The target was the DUF1287 domain-containing protein from Pseudomonadota.

Target sequence: NLETWLRRAGHALPASPRAAAYRPGALVSWRLPGGLPHIGIVSDRRARDGSGRLMVVHNIGDGARVEDVLLAWPPVGHFRLFSDTAAPAR

Starting minibinder sequence: MKLIIALIIIQQLILLVKQNPQSEAAKNVNKGFKHFFGGESPELKEFAELMSEIIDNPDLSEEERDKLLEKLEEVEKKVKEKVIKEAQ

Modelled complex:
Amino acid sequence: NLETWLRRAGHALPASPRAAAYRPGALVSWRLPGGLPHIGIVSDRRARDGSGRLMVVHNIGDGARVEDVLLAWPPVGHFRLFSDTAAPAR
Amino acid sequence: MKLIIALIIIQQLILLVKQNPQSEAAKNVNKGFKHFFGGESPELKEFAELMSEIIDNPDLSEEERDKLLEKLEEVEKKVKEKVIKEAQ
């Protein structure tokens, strides 16, 4: 299970319903109809509808695409692979 | 499982830089990919380094960038073959 592995790697963030919580390069996961797990990367491109919502790179099995689907389904996972690994400067 | 996750990330990274060679999203993901996957195999290290050459060098000619993209796609194929082999 992809989400389980990503959570065990220690980089999980809240799966916010707000688009503003997601930054370029974040990984997002969802459940498609039928319970199918799905994962994408938040891109740098904003939706063309003026909402400011970042578009997502994802692959439904027909090649990778960039689409405005961040909130098309409720996010169930939110991860950053580049999170601050700070041991505090002591 | 780790190699499958790496393959998914690789495929999405390639699309990101094809659309925008200076993608902030690609920069962020590659930094994490390099950190978490770069030590796991020579192929994943090579991918991260080639990706960094594109992202960190905005003055590359179109020809130079296309050669790096071709190499990235070759590495993606190697990783995909490993994923298929491990599933057998």

All structures and binding outcomes described here were predicted computationally, and none was measured.

## Round 1: L15F

In the presence of L15F, predicted binding to the target appeared unaffected. Leu15, in the binder's first helix, lay against target residues Val57, Ala64, Arg65 and Val66, and phenylalanine met the same group. The larger aromatic side chain thus found no new partner, and the starting design remained the baseline.

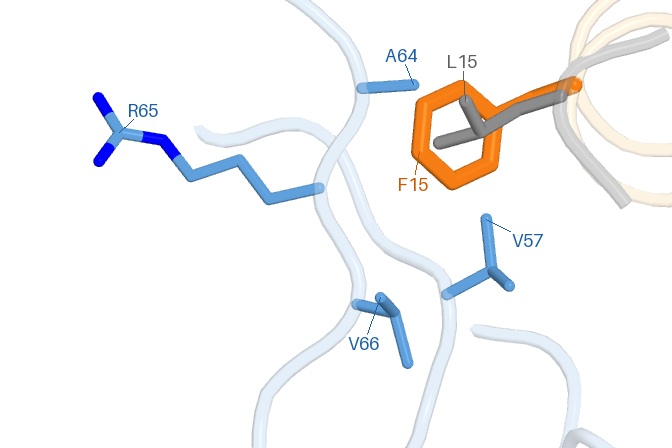
L15F beside target Val57, Ala64, Arg65 and Val66, with the old side chain in gray, the new one in orange and target residues in blue. Dashes in these pictures mark polar contacts in a single prediction; the text goes by what most predictions agree on, which may be fewer bonds.

## Round 2: N28T

If N28T were made, the modelling indicated, binding would probably be untouched. Asn28, in the binder's second helix, hydrogen-bonded to the backbone of target Pro24 and rested against target Phe82. Threonine instead touched target Gly25, while binder His35 picked up Phe82. These gains may have offset the losses, and the change was not kept.

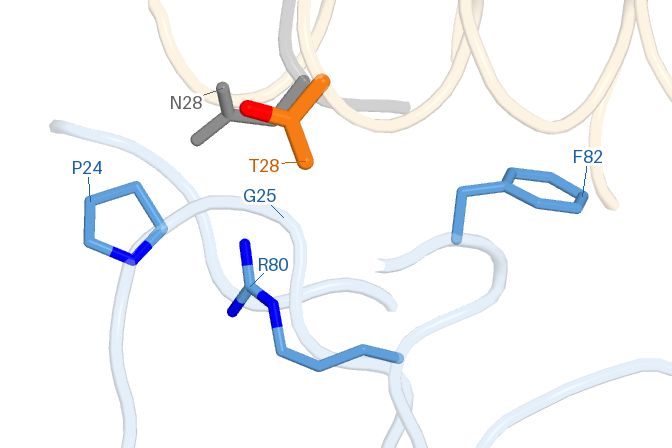
N28T with target Pro24, Gly25, Arg80 and Phe82.

## Round 3: A25V

The finding for A25V was that predicted binding deteriorated. Ala25, in the binder's second helix, sat against target Pro24 and Ser43 and hydrogen-bonded through its backbone to target Asp44. Valine kept these neighbors but lost the bond. Binder Gln19 and Ser23 also lost their hydrogen bonds to target Arg45 and Asp44, respectively, and binder Leu16 left target Ser43. The branched side chain was probably too bulky for so close an approach, and alanine was retained.

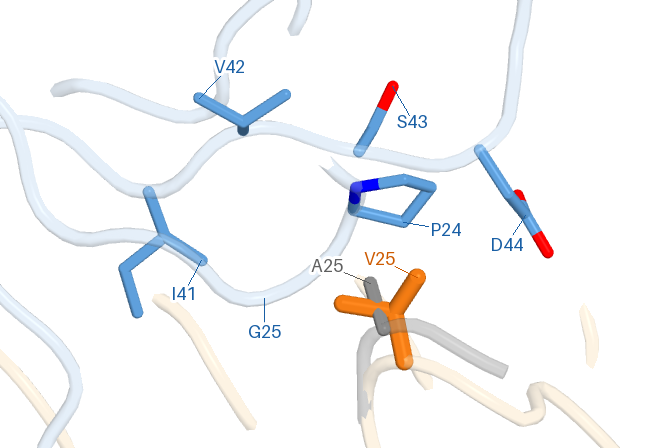
A25V among target residues including Pro24, Ser43 and Asp44.

## Round 4: Q19V

With Q19V present, modelled binding appeared unchanged. Gln19, in the binder's first helix, hydrogen-bonded to target Arg45 and touched target Val66, whereas valine simply leaned against Arg45. The hydrogen bond therefore seemed dispensable, or replaceable by nonpolar contact. The baseline stayed as it was.

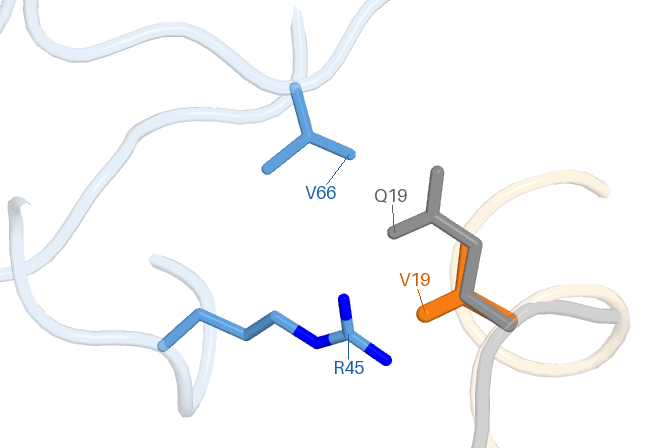
Q19V with target Arg45 and Val66.

## Round 5: I9M

Were I9M introduced, binding would be expected to suffer. Ile9, in the binder's first helix, only grazed target Leu81, as did methionine. Elsewhere, binder Gln12 gained a hydrogen bond to the backbone of target Val57, and binder Asn28 lost contact with target Phe82. This mixed exchange did not clearly explain the decline, and the change was discarded.

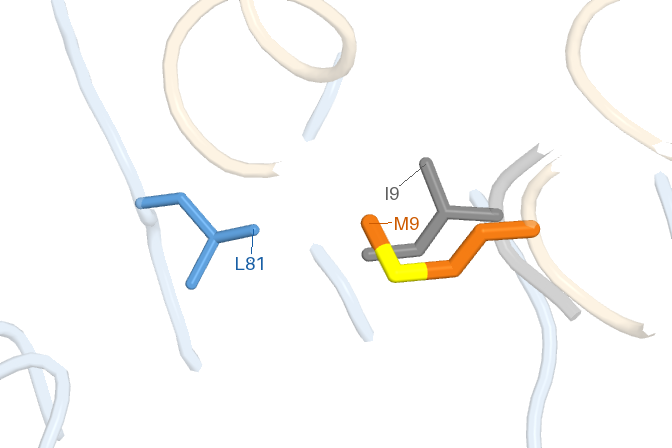
I9M near target Leu81.

## Round 6: L16I

For L16I, the result was that computed binding held steady. Leu16, in the binder's first helix, contacted target Ser43 and Val57. Isoleucine kept Val57 and exchanged Ser43 for target Ile41. An aliphatic side chain of equal size apparently served these target strands equally well, and leucine stayed.

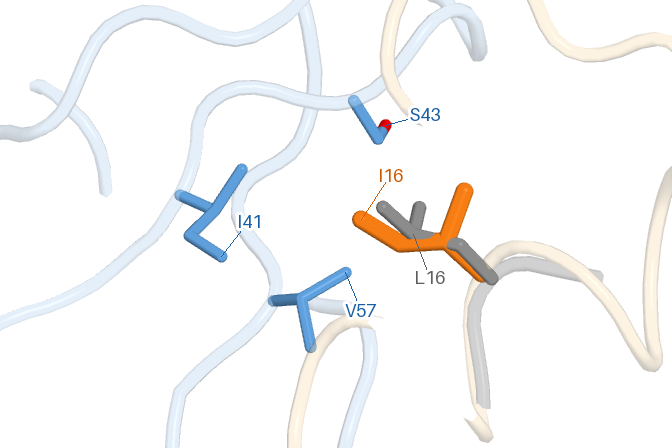
L16I with target Ile41, Ser43 and Val57.

## Round 7: E24L

In the presence of E24L, predicted affinity appeared much the same. Glu24, in the binder's second helix, touched target Pro24 and made a backbone hydrogen bond to target Asp44, with the two negative charges close together. Leucine kept only the Pro24 contact. Relief of the repulsion may have balanced the lost bond, and the change was not adopted.

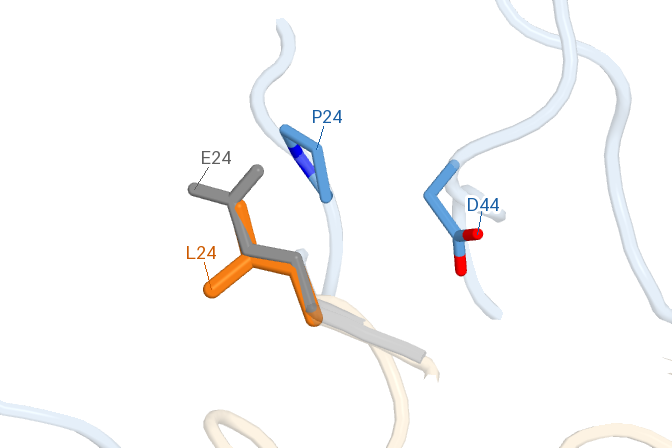
E24L with target Pro24 and Asp44.

## Round 8: I9L

If I9L were made, the prediction showed, binding would probably be improved. Where binder Ile9 had brushed only target Leu81, leucine also lightly reached target Leu27 and Ile41. Binder Leu16 gained contact with Ile41 as well, and binder Asn28 traded its hydrogen bond to the backbone of target Pro24 for bonds to target Arg80 and the backbone of target Phe82.

Because the similarly sized methionine had fared worse, shape seemed to matter beyond hydrophobicity. Leucine branches farther from the backbone than isoleucine, which may have let both helices settle better against the target. The I9L design became the baseline.

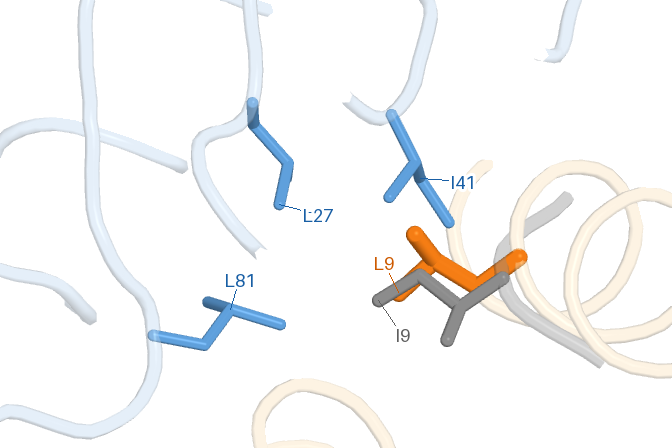
I9L with target Leu27, Ile41 and Leu81.

## Round 9: E24N

The outcome for E24N was that predicted binding held level with the new baseline. Binder Glu24 now engaged the target only through its backbone hydrogen bond to Asp44, which asparagine preserved. Neither removing the charge nor an added contact between binder Met1 and target Leu2 brought an evident benefit, so the change was left out.

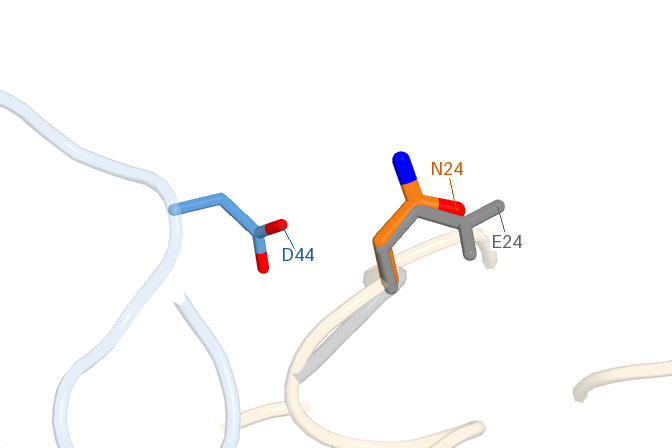
E24N beside target Asp44.

## Round 10: E24D

With E24D in place, computed binding appeared unaltered. Aspartate maintained the backbone hydrogen bond to target Asp44 but brought its own negative charge close to that residue. Any repulsion seemed too weak to matter, and the binder kept Glu24.

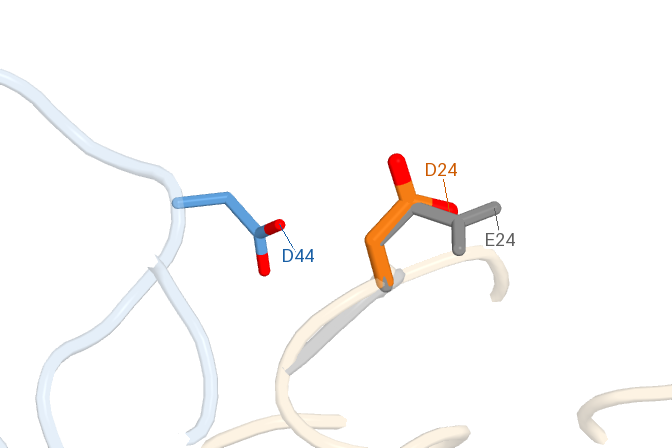
E24D beside target Asp44.

## Round 11: E24P

Were E24P made, binding would be expected to stay about the same. Proline has no amide hydrogen to donate, and the backbone hydrogen bond to target Asp44 gave way to simple contact, while binder Met1 gained target Leu2. Even the backbone bond at this position therefore seemed optional. The change was not carried forward.

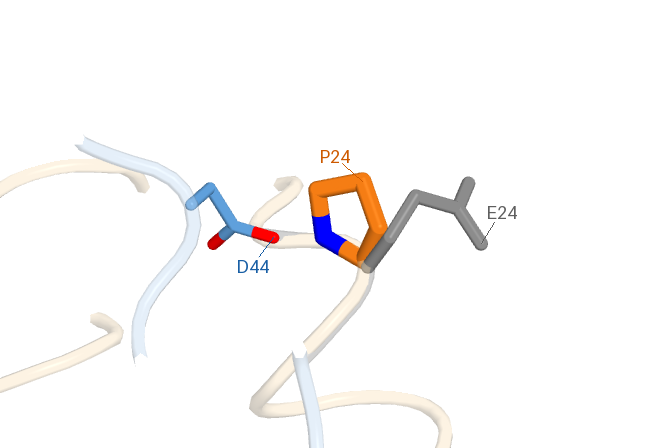
E24P beside target Asp44.

## Round 12: F36L

The conclusion for F36L was that modelled binding held steady. Phe36, in the binder's second helix, covered target Trp5, Ala9 and Leu81, and leucine did likewise, suggesting that this hydrophobic patch did not require an aromatic partner. Binder Met1 gained target Trp5, while binder Asn28 shifted its hydrogen bonding from target Arg80 and Phe82 back to Pro24. Phenylalanine was retained.

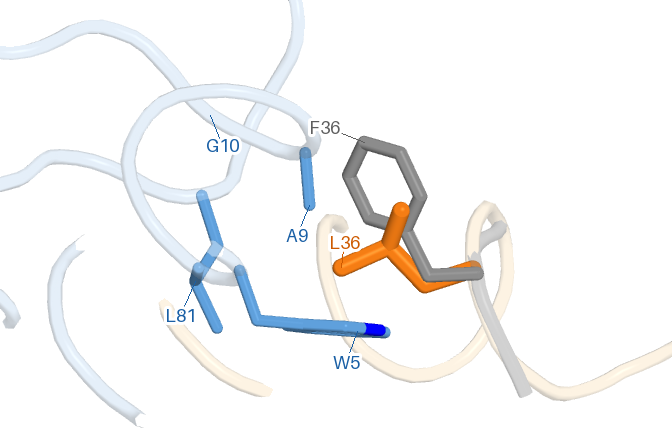
F36L with target Trp5, Ala9, Gly10 and Leu81.

## Round 13: L15F

In the presence of L15F, now alongside I9L, predicted binding appeared diminished. Phenylalanine again matched leucine's contacts with target Val57, Ala64, Arg65 and Val66. Binder Leu9 pressed closer to target Leu27 and Ile41, but binder Gln19 lost target Val66, and binder Asn28 exchanged its bonds to target Arg80 and Phe82 for one to Pro24. The ring may have disturbed the arrangement that came with I9L, which would explain why it had been harmless earlier. The change was rejected.

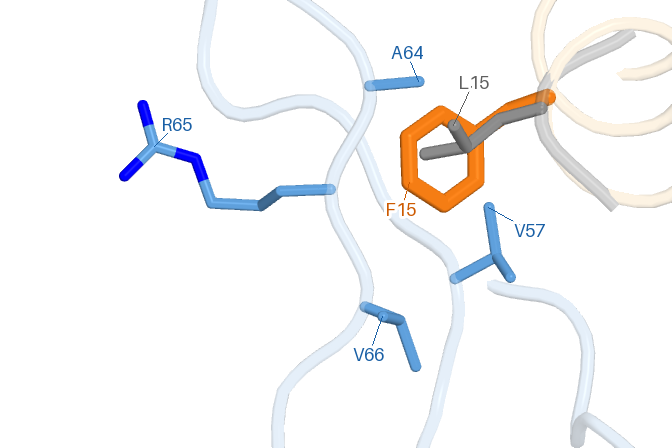
L15F with target Val57, Ala64, Arg65 and Val66.

## Round 14: L15Q

If L15Q were made, binding would probably be strengthened, according to the prediction. Glutamine kept binder Leu15's contacts with target Val57 and Ala64 but gave up those with Arg65 and Val66, so the contacts alone did not explain the gain. One possibility, consistent with both phenylalanine results, was that this site gained nothing from hydrophobic bulk and better suited a flexible side chain with a polar tip. L15Q joined I9L in the baseline.

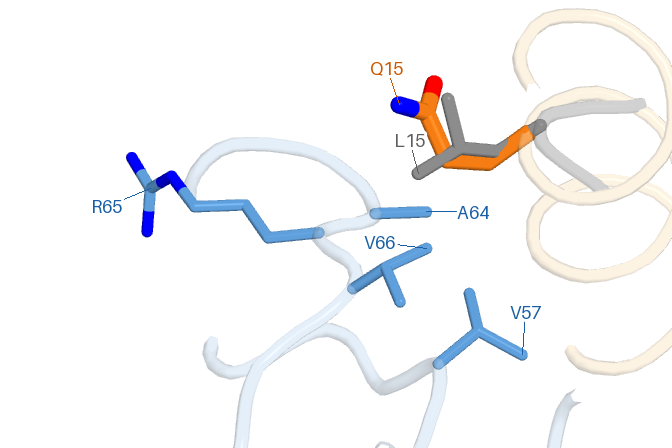
L15Q with target Val57, Ala64, Arg65 and Val66.

## Round 15: L9G

The finding for L9G was that predicted binding deteriorated sharply. Binder Leu9 had made only glancing contact with target Leu27, Ile41 and Leu81, yet with glycine the binder could not be placed reliably on the target, leaving no new contacts to compare. Glycine probably left a hydrophobic gap and made the first helix less stable. Leucine was kept.

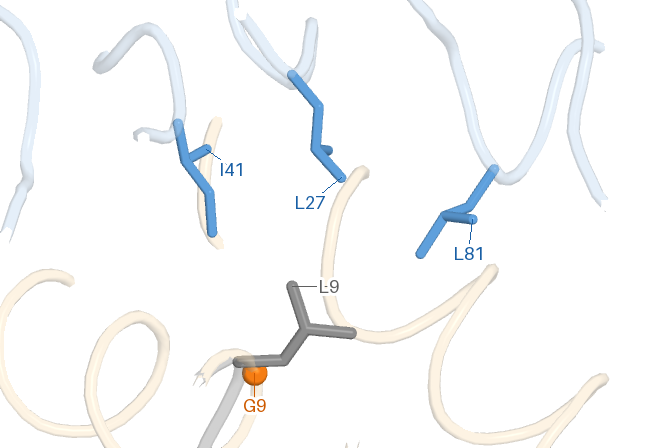
L9G laid onto the earlier design's pose, with target Leu27, Ile41 and Leu81.

## Round 16: V29G

With V29G present, modelled binding appeared weakened. Val29, in the binder's second helix, rested on target Gly25 and Ile41, whereas glycine made no consistent contact. Binder Gln11, Gln12 and Asn28 lost hydrogen bonds to target Asn59, the Ile41 backbone and Arg80, respectively, and new contacts by binder Met1, Leu9 and Gln12 did not compensate. Valine seemed to help position the surrounding polar groups, and it was retained.

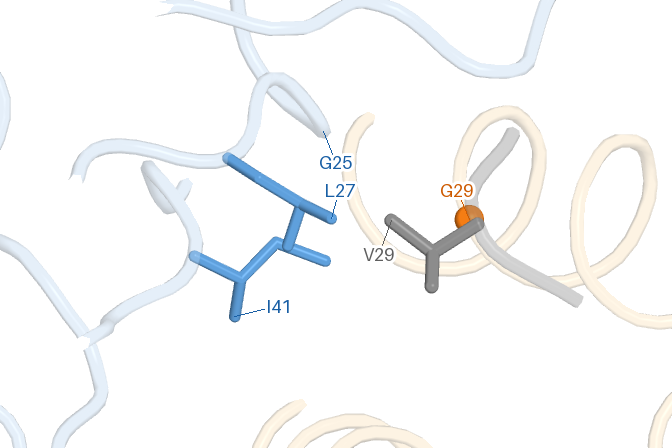
V29G with target Gly25, Leu27 and Ile41.

## Round 17: E24L

Were E24L added to the baseline carrying I9L and L15Q, binding would be expected to remain as it was. Leucine preserved binder Glu24's backbone hydrogen bond to target Asp44, an interaction that does not involve the binder's side chain. This agreed with the earlier tolerance at the position, and the change was not taken up.

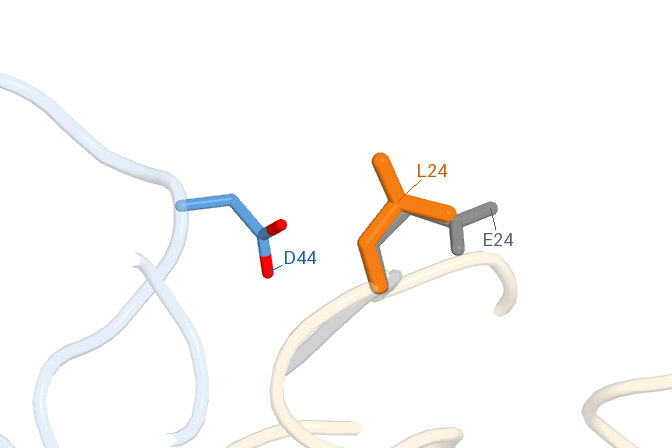
E24L beside target Asp44.

## Round 18: F33P

For F33P, the result was that computed binding declined. Phe33, in the binder's second helix, only skimmed target Leu81, and proline had no persistent target partner. Binder Ile8 lost target Ile39, binder Leu16 lost target Ile41, and binder Gln12 lost its hydrogen bond to the Ile41 backbone, although binder Leu9, Leu13 and Ser23 gained contacts. Such scattered effects suggested a shift in the helices, caused by proline's disruption of the backbone or by loss of the ring. The change was dropped.

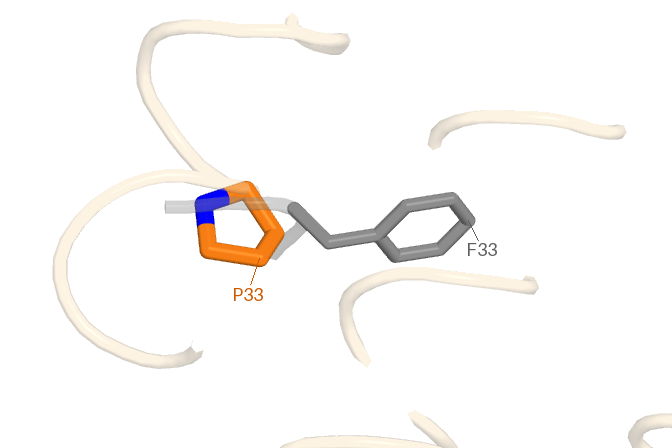
F33P, with no target residue near enough to be drawn.

## Round 19: L16F

In the presence of L16F, predicted binding appeared greatly diminished. Phenylalanine contacted target Ile41, Ser43 and Val57 just as binder Leu16 had, but binder Gln12, one helical turn away, lost its hydrogen bond to the Ile41 backbone. Since isoleucine had been tolerated, the larger ring probably crowded the site and held the helix away from the target strand. Leucine was retained.

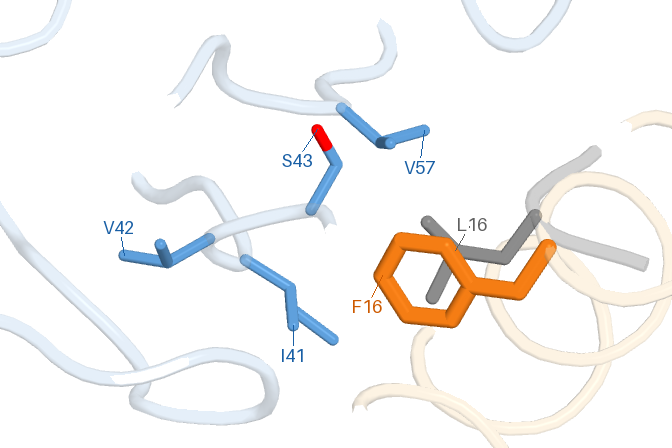
L16F with target Ile41, Val42, Ser43 and Val57.

## The final design and the target's preferences

The best design carried I9L and L15Q. Its interface was modelled with confidence, and its predicted binding was far better than that of the starting design.

Final sequence: MKLIIALILIQQLIQLVKQNPQSEAAKNVNKGFKHFFGGESPELKEFAELMSEIIDNPDLSEEERDKLLEKLEEVEKKVKEKVIKEAQ

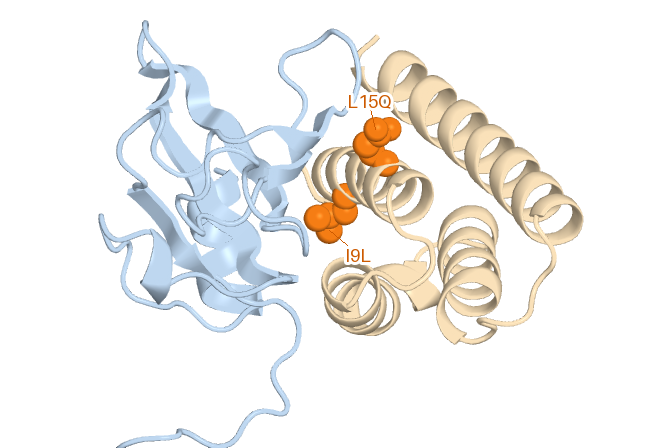
The whole final complex, with the target in pale blue, the binder in pale orange and the changed side chains, Leu9 and Gln15, as orange spheres.

The predictions favored a closely fitted aliphatic center over target Ile41 and its neighbors. In the binder, this meant leucine at position 9, leucine or isoleucine at 16, valine at 29 and a small alanine at 25. Binder Gln12 was never varied, but its hydrogen bond to the target Ile41 backbone disappeared in several poorer designs and seemed worth preserving.

Around this center, glutamine was favored over leucine or phenylalanine at binder position 15, and either phenylalanine or leucine at 36 served the patch around target Trp5. Binder Gln11, Gln19, Ser23 and Asn28 supplied further hydrogen bonds, although positions 19 and 28 each tolerated a replacement, and position 24 accepted every residue tried.

The predictions argued against added bulk at binder positions 15, 16 and 25, methionine at 9, glycine at 9 or 29, and proline at 33. They also favored care with side chains that scarcely reach the target, since changes at 9 and 33 altered contacts across the interface.